Researcher: The target is a histidine kinase/HSP90-like ATPase domain-containing protein from Bacillota.

Target sequence: MDELLSLRVALSPDVMTTVRLATGGLCSLVSLSYDDGEDCKVCVTESLLLLLRGGYASARVAFADGDELSVSVEGDGERGQGAGCEEDEIALALINALARGVVMERRDGAIAKITFTFGKQA

Starting minibinder: NREFEHLLRVLEILKEFVKGMPSREEKERGLRIVEKRLLFLAKEFGVVEEIKKELEKMKEEVLSS

This is the structural model for those sequences.
């Protein structure tokens, strides 16, 4: 599995927009369908928002190419004060419906990392 | 409009999830969260009024028993 892109980003609205655009470019590069590319952008965005609600000020986003496109979104640094709960359930429901292989890692009871994959077209 | 069609797919997924919530209070909170998310995306794609109409249909369906 080959890493394509790894980003360390502040969790602010403008940076999230930039990450979403980069995600679209990578999805096109690895030949995801249009719908899978749009779904991947949603999953990345929801993961970043989930980490922001959980108290992270920055995150690492990594994309790796293999049999599938693998994506990880991980909180960066110390977790501050977070208030997420109800929105997290909806975000995770959406991620699970759109992506495959969704795994959550928790640290001190809070979600700290979300990973998922998207299949590539033949 | 492919962006609109994609948002309709997202809306349908979230509708089914919210319909599965166990109480009216939880459904109402879920609907507010869904609305916030979809209107944010709809603004970016220029389909806000179209998505507003679909969100009203969703609210009626979810809250009817």
């Amino acid at each position: 599995m080959d890493e394509l892109l790894s980003l360390r980003v502040a969790l602010s609205p403008d940076v999230m927009t930039t990450v979403r655009l980069a995600t679209g470019g990578l999805c096109s590069l690895v030949s995801l369908s249009y719908d899978d590319g749009e779904d991947c952008k949603v999953c990345v965005t929801e993961s970043l928002l989930l980490l922001l609600r959980g108290g992270y000020a920055s995150a690492r986003v990594a994309f790796a190419d293999g049999d599938e496109l693998s994506v990880s979104v991980e909180g960066d640094g110390e977790r501050g004060q977070g208030a997420g709960c109800e929105e997290d359930e909806i975000a995770l429901a959406l991620i699970n419906a759109l992506a495959r292989g969704v795994v959550m890692e928790r640290r001190d009871g809070a979600i700290a990392k979300i990973t998922f994959t998207f299949g590539k077209q033949a | 409009n492919r962006e609109f069609e994609h948002l309709l797919r997202v809306l349908e997924i979230l509708k089914e999830f919210v319909k599965g919530m166990p109480s009216r209070e939880e459904k109402e909170r879920g609907l507010r969260i869904v609305e916030k998310r979809l209107l944010f995306l709809a603004k970016e794609f220029g389909v806000v009024e179209e998505i507003k109409k679909e969100l009203e249909k969703m609210k009626e369906e979810v809250l009817s028993s």

Modeller: All structures and effects here are computed, and none is measured.

Researcher: The binder's Arg9 forms a salt bridge with target Asp39, and its Phe17 rests on target Glu89, Ile90 and Ala93. Would lysine in place of Arg9, with methionine in place of Phe17, make it better?

Modeller: Probably not; it looks far worse, with no reliable bound arrangement. Methionine may cover that patch less well than a flat ring, but this candidate cannot separate the swaps.

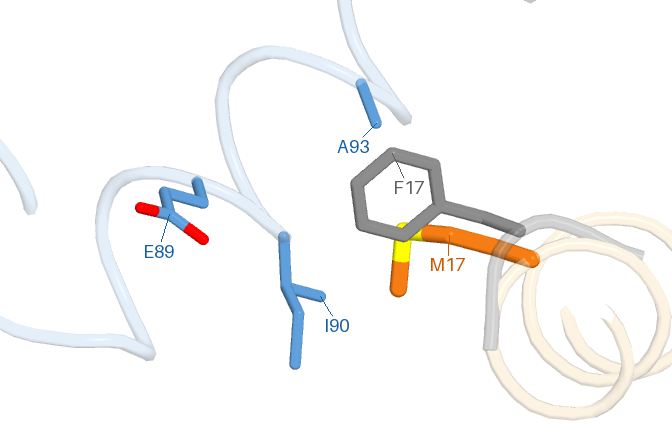
Methionine in place of Phe17 near target Glu89, Ile90 and Ala93, with the old side chain gray, the new one orange and target residues blue. These views use one predicted model apiece and draw its polar contacts as dashes; the discussion ignores those that don't recur across predictions.

Researcher: Binder Phe45 only grazes target Glu38. Could leucine there cost some grip?

Modeller: No, the predicted grip tightens, and this becomes the parent sequence. Leu45 brushes target Arg20 and Glu38, while binder Val34 gains contact with target Ile90. The smaller side chain may let the helix settle better.

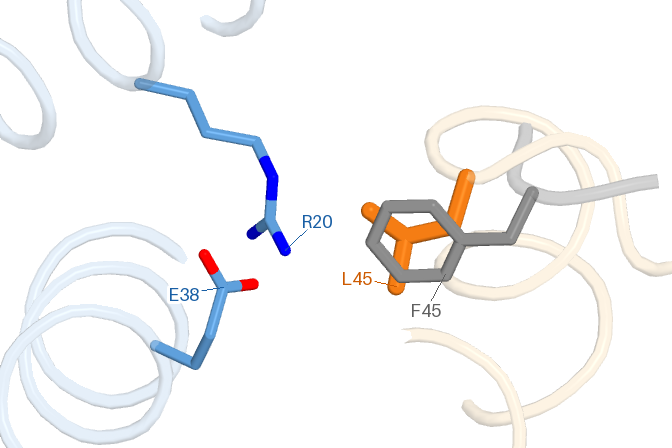
Leucine in place of Phe45, with target Arg20 and Glu38.

Researcher: Binder Glu3 skims target Tyr34, and Ile33 lies against target Glu86, Glu87 and Ile90. Should serine in place of Glu3, with asparagine in place of Ile33, count as a gain?

Modeller: No, predicted binding falls sharply. Ser3 still skims Tyr34, but Asn33 keeps only Ile90, which binder Val34 no longer reaches. A polar amide probably suits that greasy spot poorly, though Ser3 may contribute.

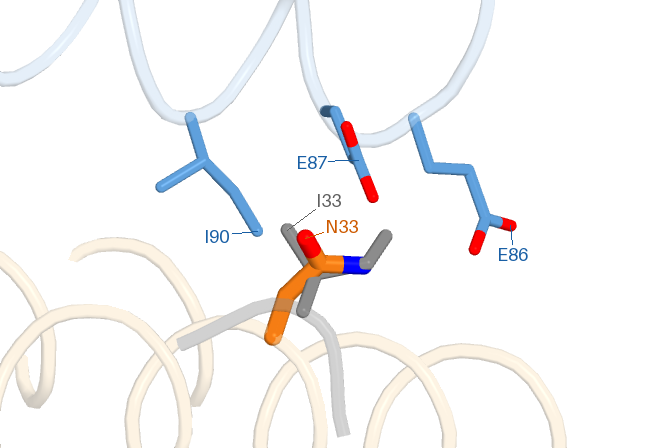
Asparagine in place of Ile33, with target Glu86, Glu87 and Ile90.

Researcher: Binder Glu26 hardly reaches target Glu86. Is tyrosine there likely to reinforce the interaction?

Modeller: No, it is likely undermined badly, and no convincing complex emerges. So marginal a contact doesn't explain the loss.

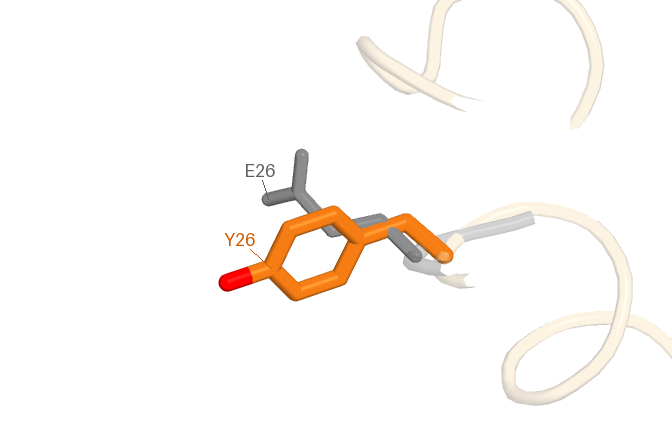
Tyrosine in place of Glu26, with no target residue close enough to draw.

Researcher: Binder Arg2 leans on target Tyr34, and Phe17 covers target Glu89, Ile90 and Ala93. Does lysine in place of Arg2, with tryptophan in place of Phe17, improve binding?

Modeller: No, predicted binding is much worse. Both keep the same partners, so the contacts give no explanation. Tryptophan may be too bulky, but either swap could be responsible.

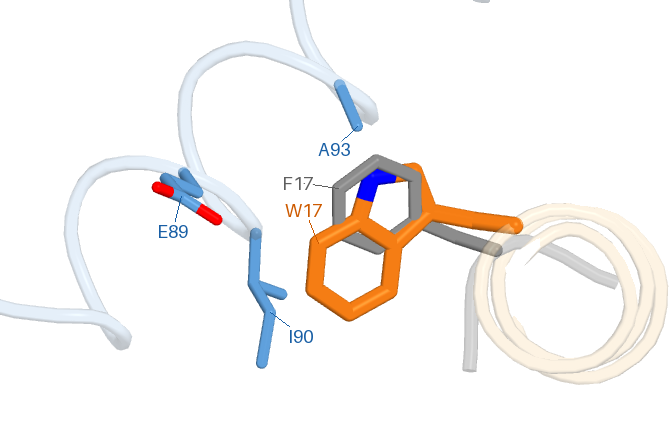
Tryptophan in place of Phe17, with target Glu89, Ile90 and Ala93.

Researcher: Take lysine alone in place of binder Arg9, which pairs with target Asp39. Tighter, looser or the same?

Modeller: About the same in the predictions, so the parent sequence keeps arginine. Lysine preserves the salt bridge, suggesting either positive residue serves. That points toward Met17 as the earlier problem, although it never appears alone.

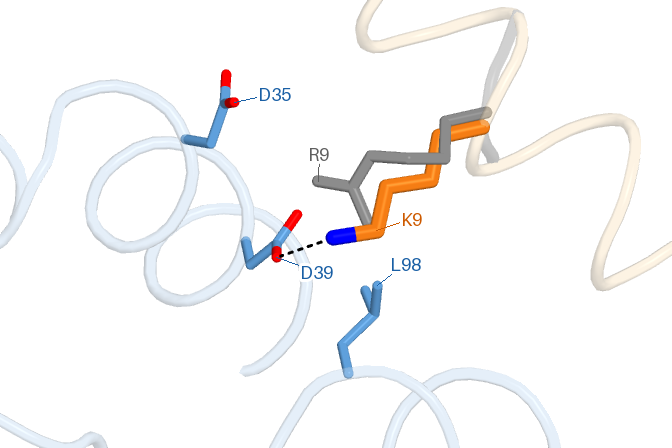
Lysine in place of Arg9, with target Asp35, Asp39 and Leu98.

Researcher: Binder Val10 sits against target Leu94. Would isoleucine there make the binder better?

Modeller: Probably not; it looks unchanged, and valine stays. Ile10 also meets Leu94, so a slightly larger branched side chain seems to fit without adding much.

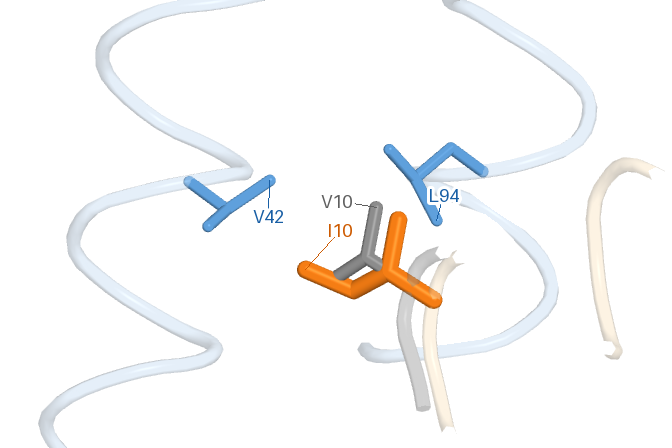
Isoleucine in place of Val10, with target Val42 and Leu94.

Researcher: Could methionine in place of Val10, at that same Leu94 contact, cost some grip?

Modeller: Yes, the predicted grip loosens greatly, even though Met10 reaches target Val42 as well as Leu94. The site may prefer compact, branched side chains to a long, flexible one.

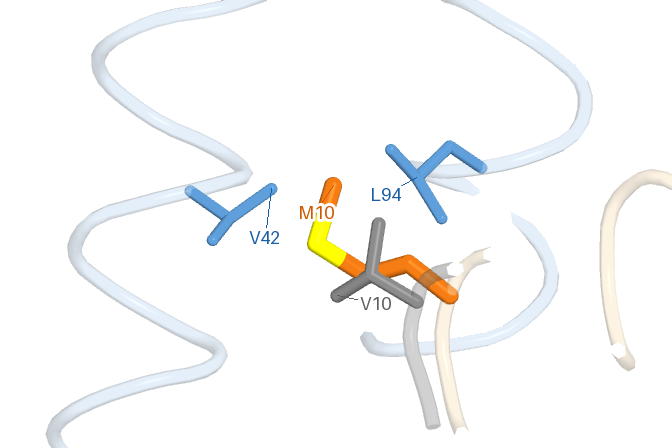
Methionine in place of Val10, with target Val42 and Leu94.

Researcher: Should phenylalanine in place of binder Arg2, which rests on target Tyr34, count as a gain?

Modeller: No, it is predicted to lose binding. Phe2 still touches Tyr34, but losing a positive charge near target Asp35 may hurt.

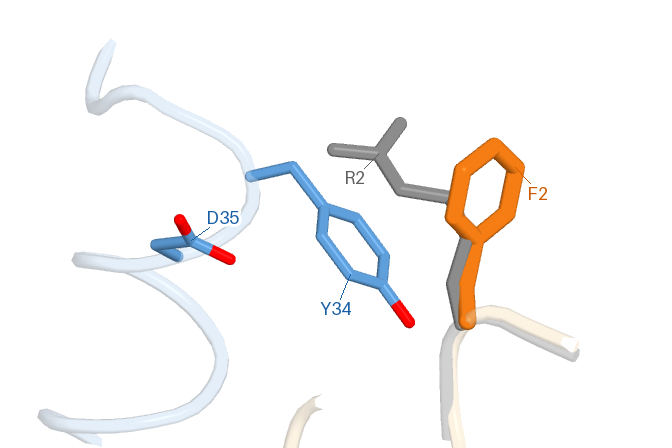
Phenylalanine in place of Arg2, with target Tyr34 and Asp35.

Researcher: Binder His6 touches target Glu38 and hydrogen-bonds to Asp39. Is tyrosine there likely to reinforce the interaction?

Modeller: Yes, likely reinforced, and Tyr6 joins the parent sequence. It lies across target Asp35, Glu38 and Asp39, hydrogen-bonding to both the side chain and backbone of Asp39. Binder Arg9 also pairs with Asp35, and binder Leu41 meets target Val42, though binder Ile13 leaves target Leu94. A larger ring bearing a hydroxyl seems to suit this acidic surface.

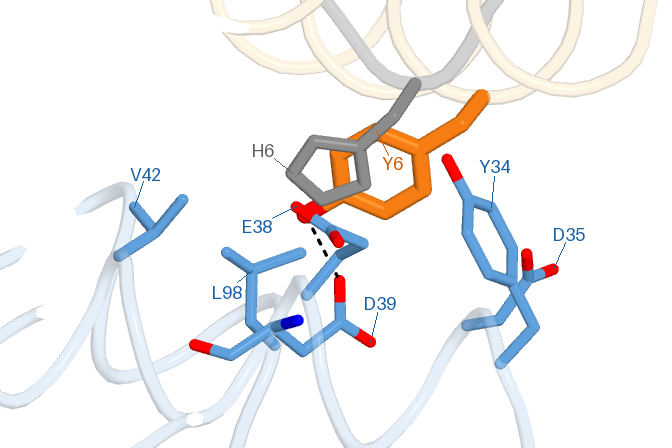
Tyrosine in place of His6, with target Tyr34, Asp35, Glu38, Asp39, Val42 and Leu98.

Researcher: Binder Val34 touches target Ile90. Does methionine there improve binding?

Modeller: No, predicted binding drops steeply. Met34 still meets Ile90, so the contacts don't show why; perhaps the longer chain crowds the site.

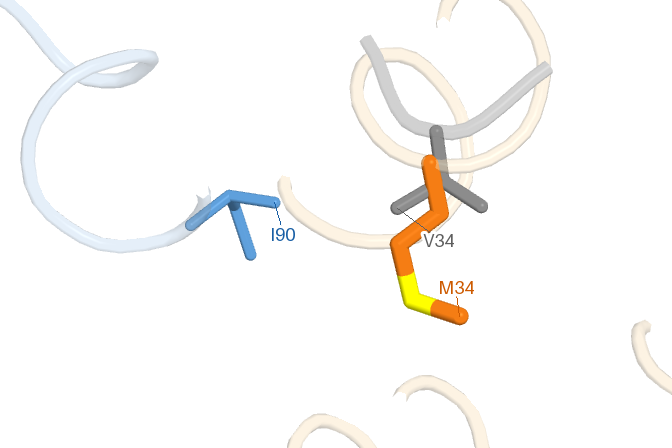
Methionine in place of Val34, with target Ile90.

Researcher: Binder Leu45 now just brushes target Tyr34 and Glu38. With alanine there, tighter, looser or the same?

Modeller: Looser, by prediction. Ala45 makes no lasting target contact, and binder Tyr6 and Arg9 both lose target Asp35. Since leucine also beats phenylalanine, medium bulk may best support the nearby interface.

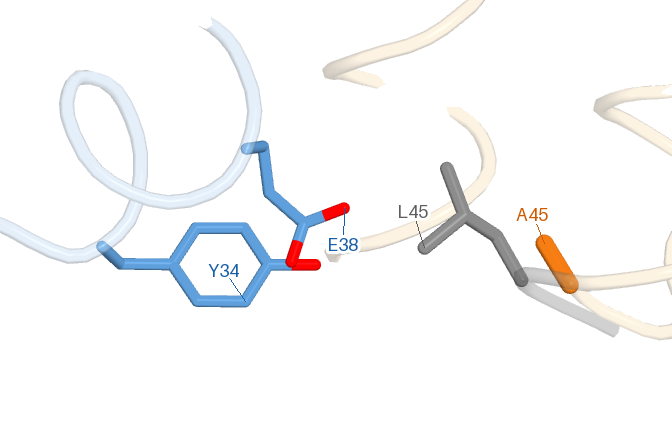
Alanine in place of Leu45, with target Tyr34 and Glu38.

Researcher: Binder Lys36 forms a salt bridge with target Glu87. Would arginine there make the binder better?

Modeller: Probably not; it looks unchanged, and lysine stays. Arg36 makes the same bridge, so either positive side chain appears adequate.

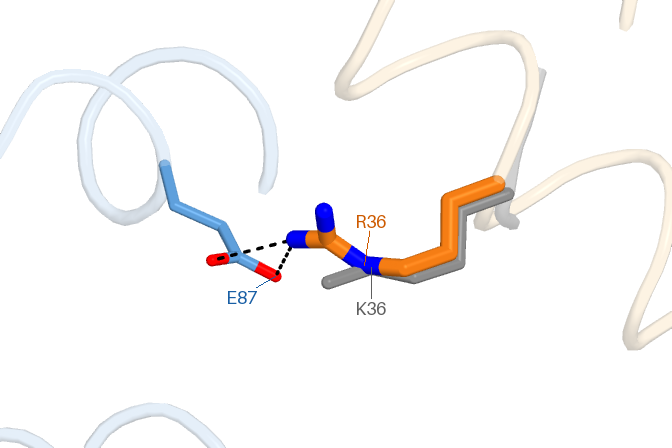
Arginine in place of Lys36, with target Glu87.

Researcher: Binder Arg2 contacts target Tyr34, and Ile13 contacts target Ala97. Could tryptophan in place of Arg2, with methionine in place of Ile13, cost some grip?

Modeller: Yes, the predicted grip loosens drastically, leaving no dependable bound structure. Tryptophan removes the charge, as phenylalanine did, and methionine replaces a branched side chain. Either could matter.

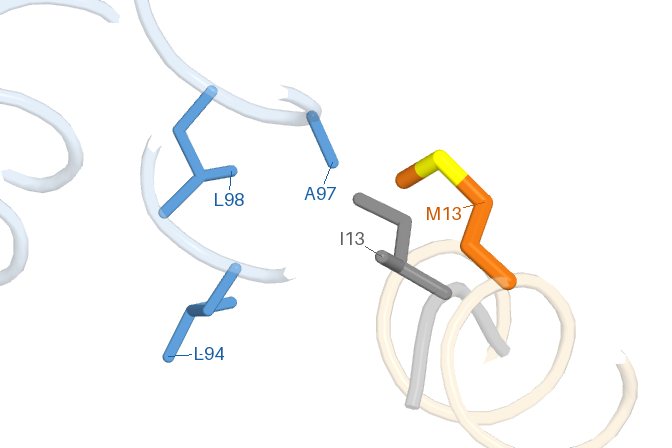
Methionine in place of Ile13, with target Leu94, Ala97 and Leu98.

Researcher: Binder Glu5 has no lasting target contact, and Met21, in the loop, touches target Ile90. Should arginine in place of Glu5, with phenylalanine in place of Met21, count as a gain?

Modeller: Yes, it gains predicted binding, and both swaps enter the parent sequence. Arg5 forms a salt bridge with target Asp35, while Phe21 keeps the Ile90 contact. Reversing the charge beside an acidic patch may help, as may a rigid ring on Ile90, but their shares are unknown.

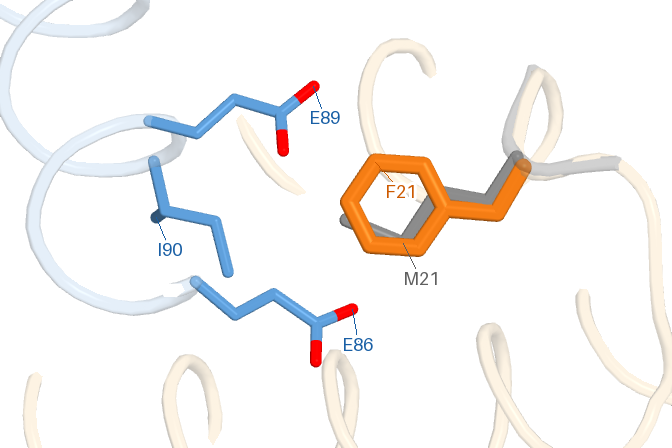
Phenylalanine in place of Met21, with target Glu86, Glu89 and Ile90.

Researcher: Binder Arg37 lies against target Glu46 and forms a salt bridge with it. Is valine there likely to reinforce the interaction?

Modeller: No, likely undermined. Val37 only grazes target Glu46 and Leu94, and the binder also loses Arg5's bridge to Asp35 and Val10's contact with Leu94. Valine probably lacks the reach and charge this site needs.

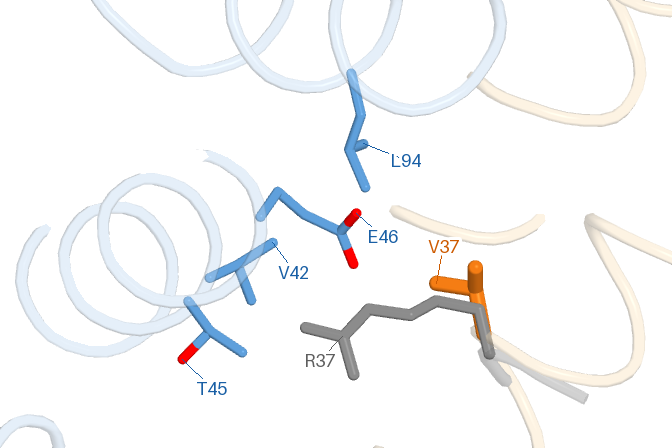
Valine in place of Arg37, with target Val42, Thr45, Glu46 and Leu94.

Researcher: Which design comes out best overall?

Modeller: The one carrying Arg5, Tyr6, Phe21 and Leu45. It is predicted to bind far better than the start, with a confidently modelled interface.

Final sequence: NREFRYLLRVLEILKEFVKGFPSREEKERGLRIVEKRLLFLAKELGVVEEIKKELEKMKEEVLSS

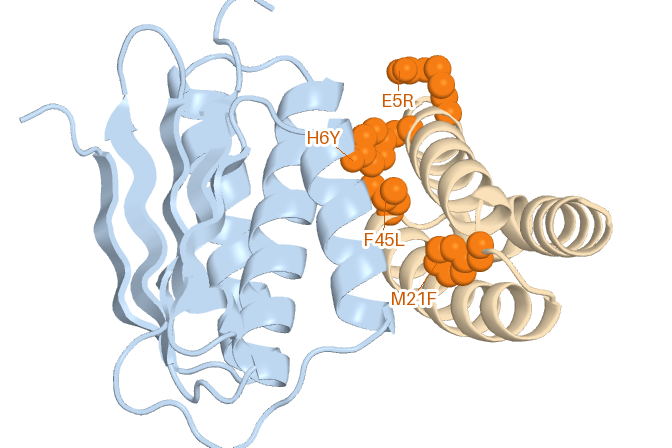
The final complex, with the target pale blue, the binder pale orange and side chains that differ from the start as orange spheres.

Researcher: What does this target want from a binder?

Modeller: The predictions favor a hydrophobic core edged with complementary charges. The binder's Val10, Ile13, Leu14, Phe17, Phe21, Ile33 and Val34 cover the target's Ile90, Ala93, Leu94 and Ala97. Valine or isoleucine suits position 10, and medium-sized leucine suits position 45.

Around that core, binder Tyr6 hydrogen-bonds into the acidic patch, and Arg2 rests on target Tyr34. Positive residues at binder positions 5, 9, 29 and 37 pair with target Asp35, Asp39, Glu86 and Glu46 respectively, while binder Glu44 pairs with target Arg20.

The predictions argue against methionine at 10 or 34, tyrosine at 26, alanine at 45, phenylalanine at 2 and valine at 37. Replacing Ile13, Phe17 or Ile33 also looks risky, though that evidence comes only from paired swaps.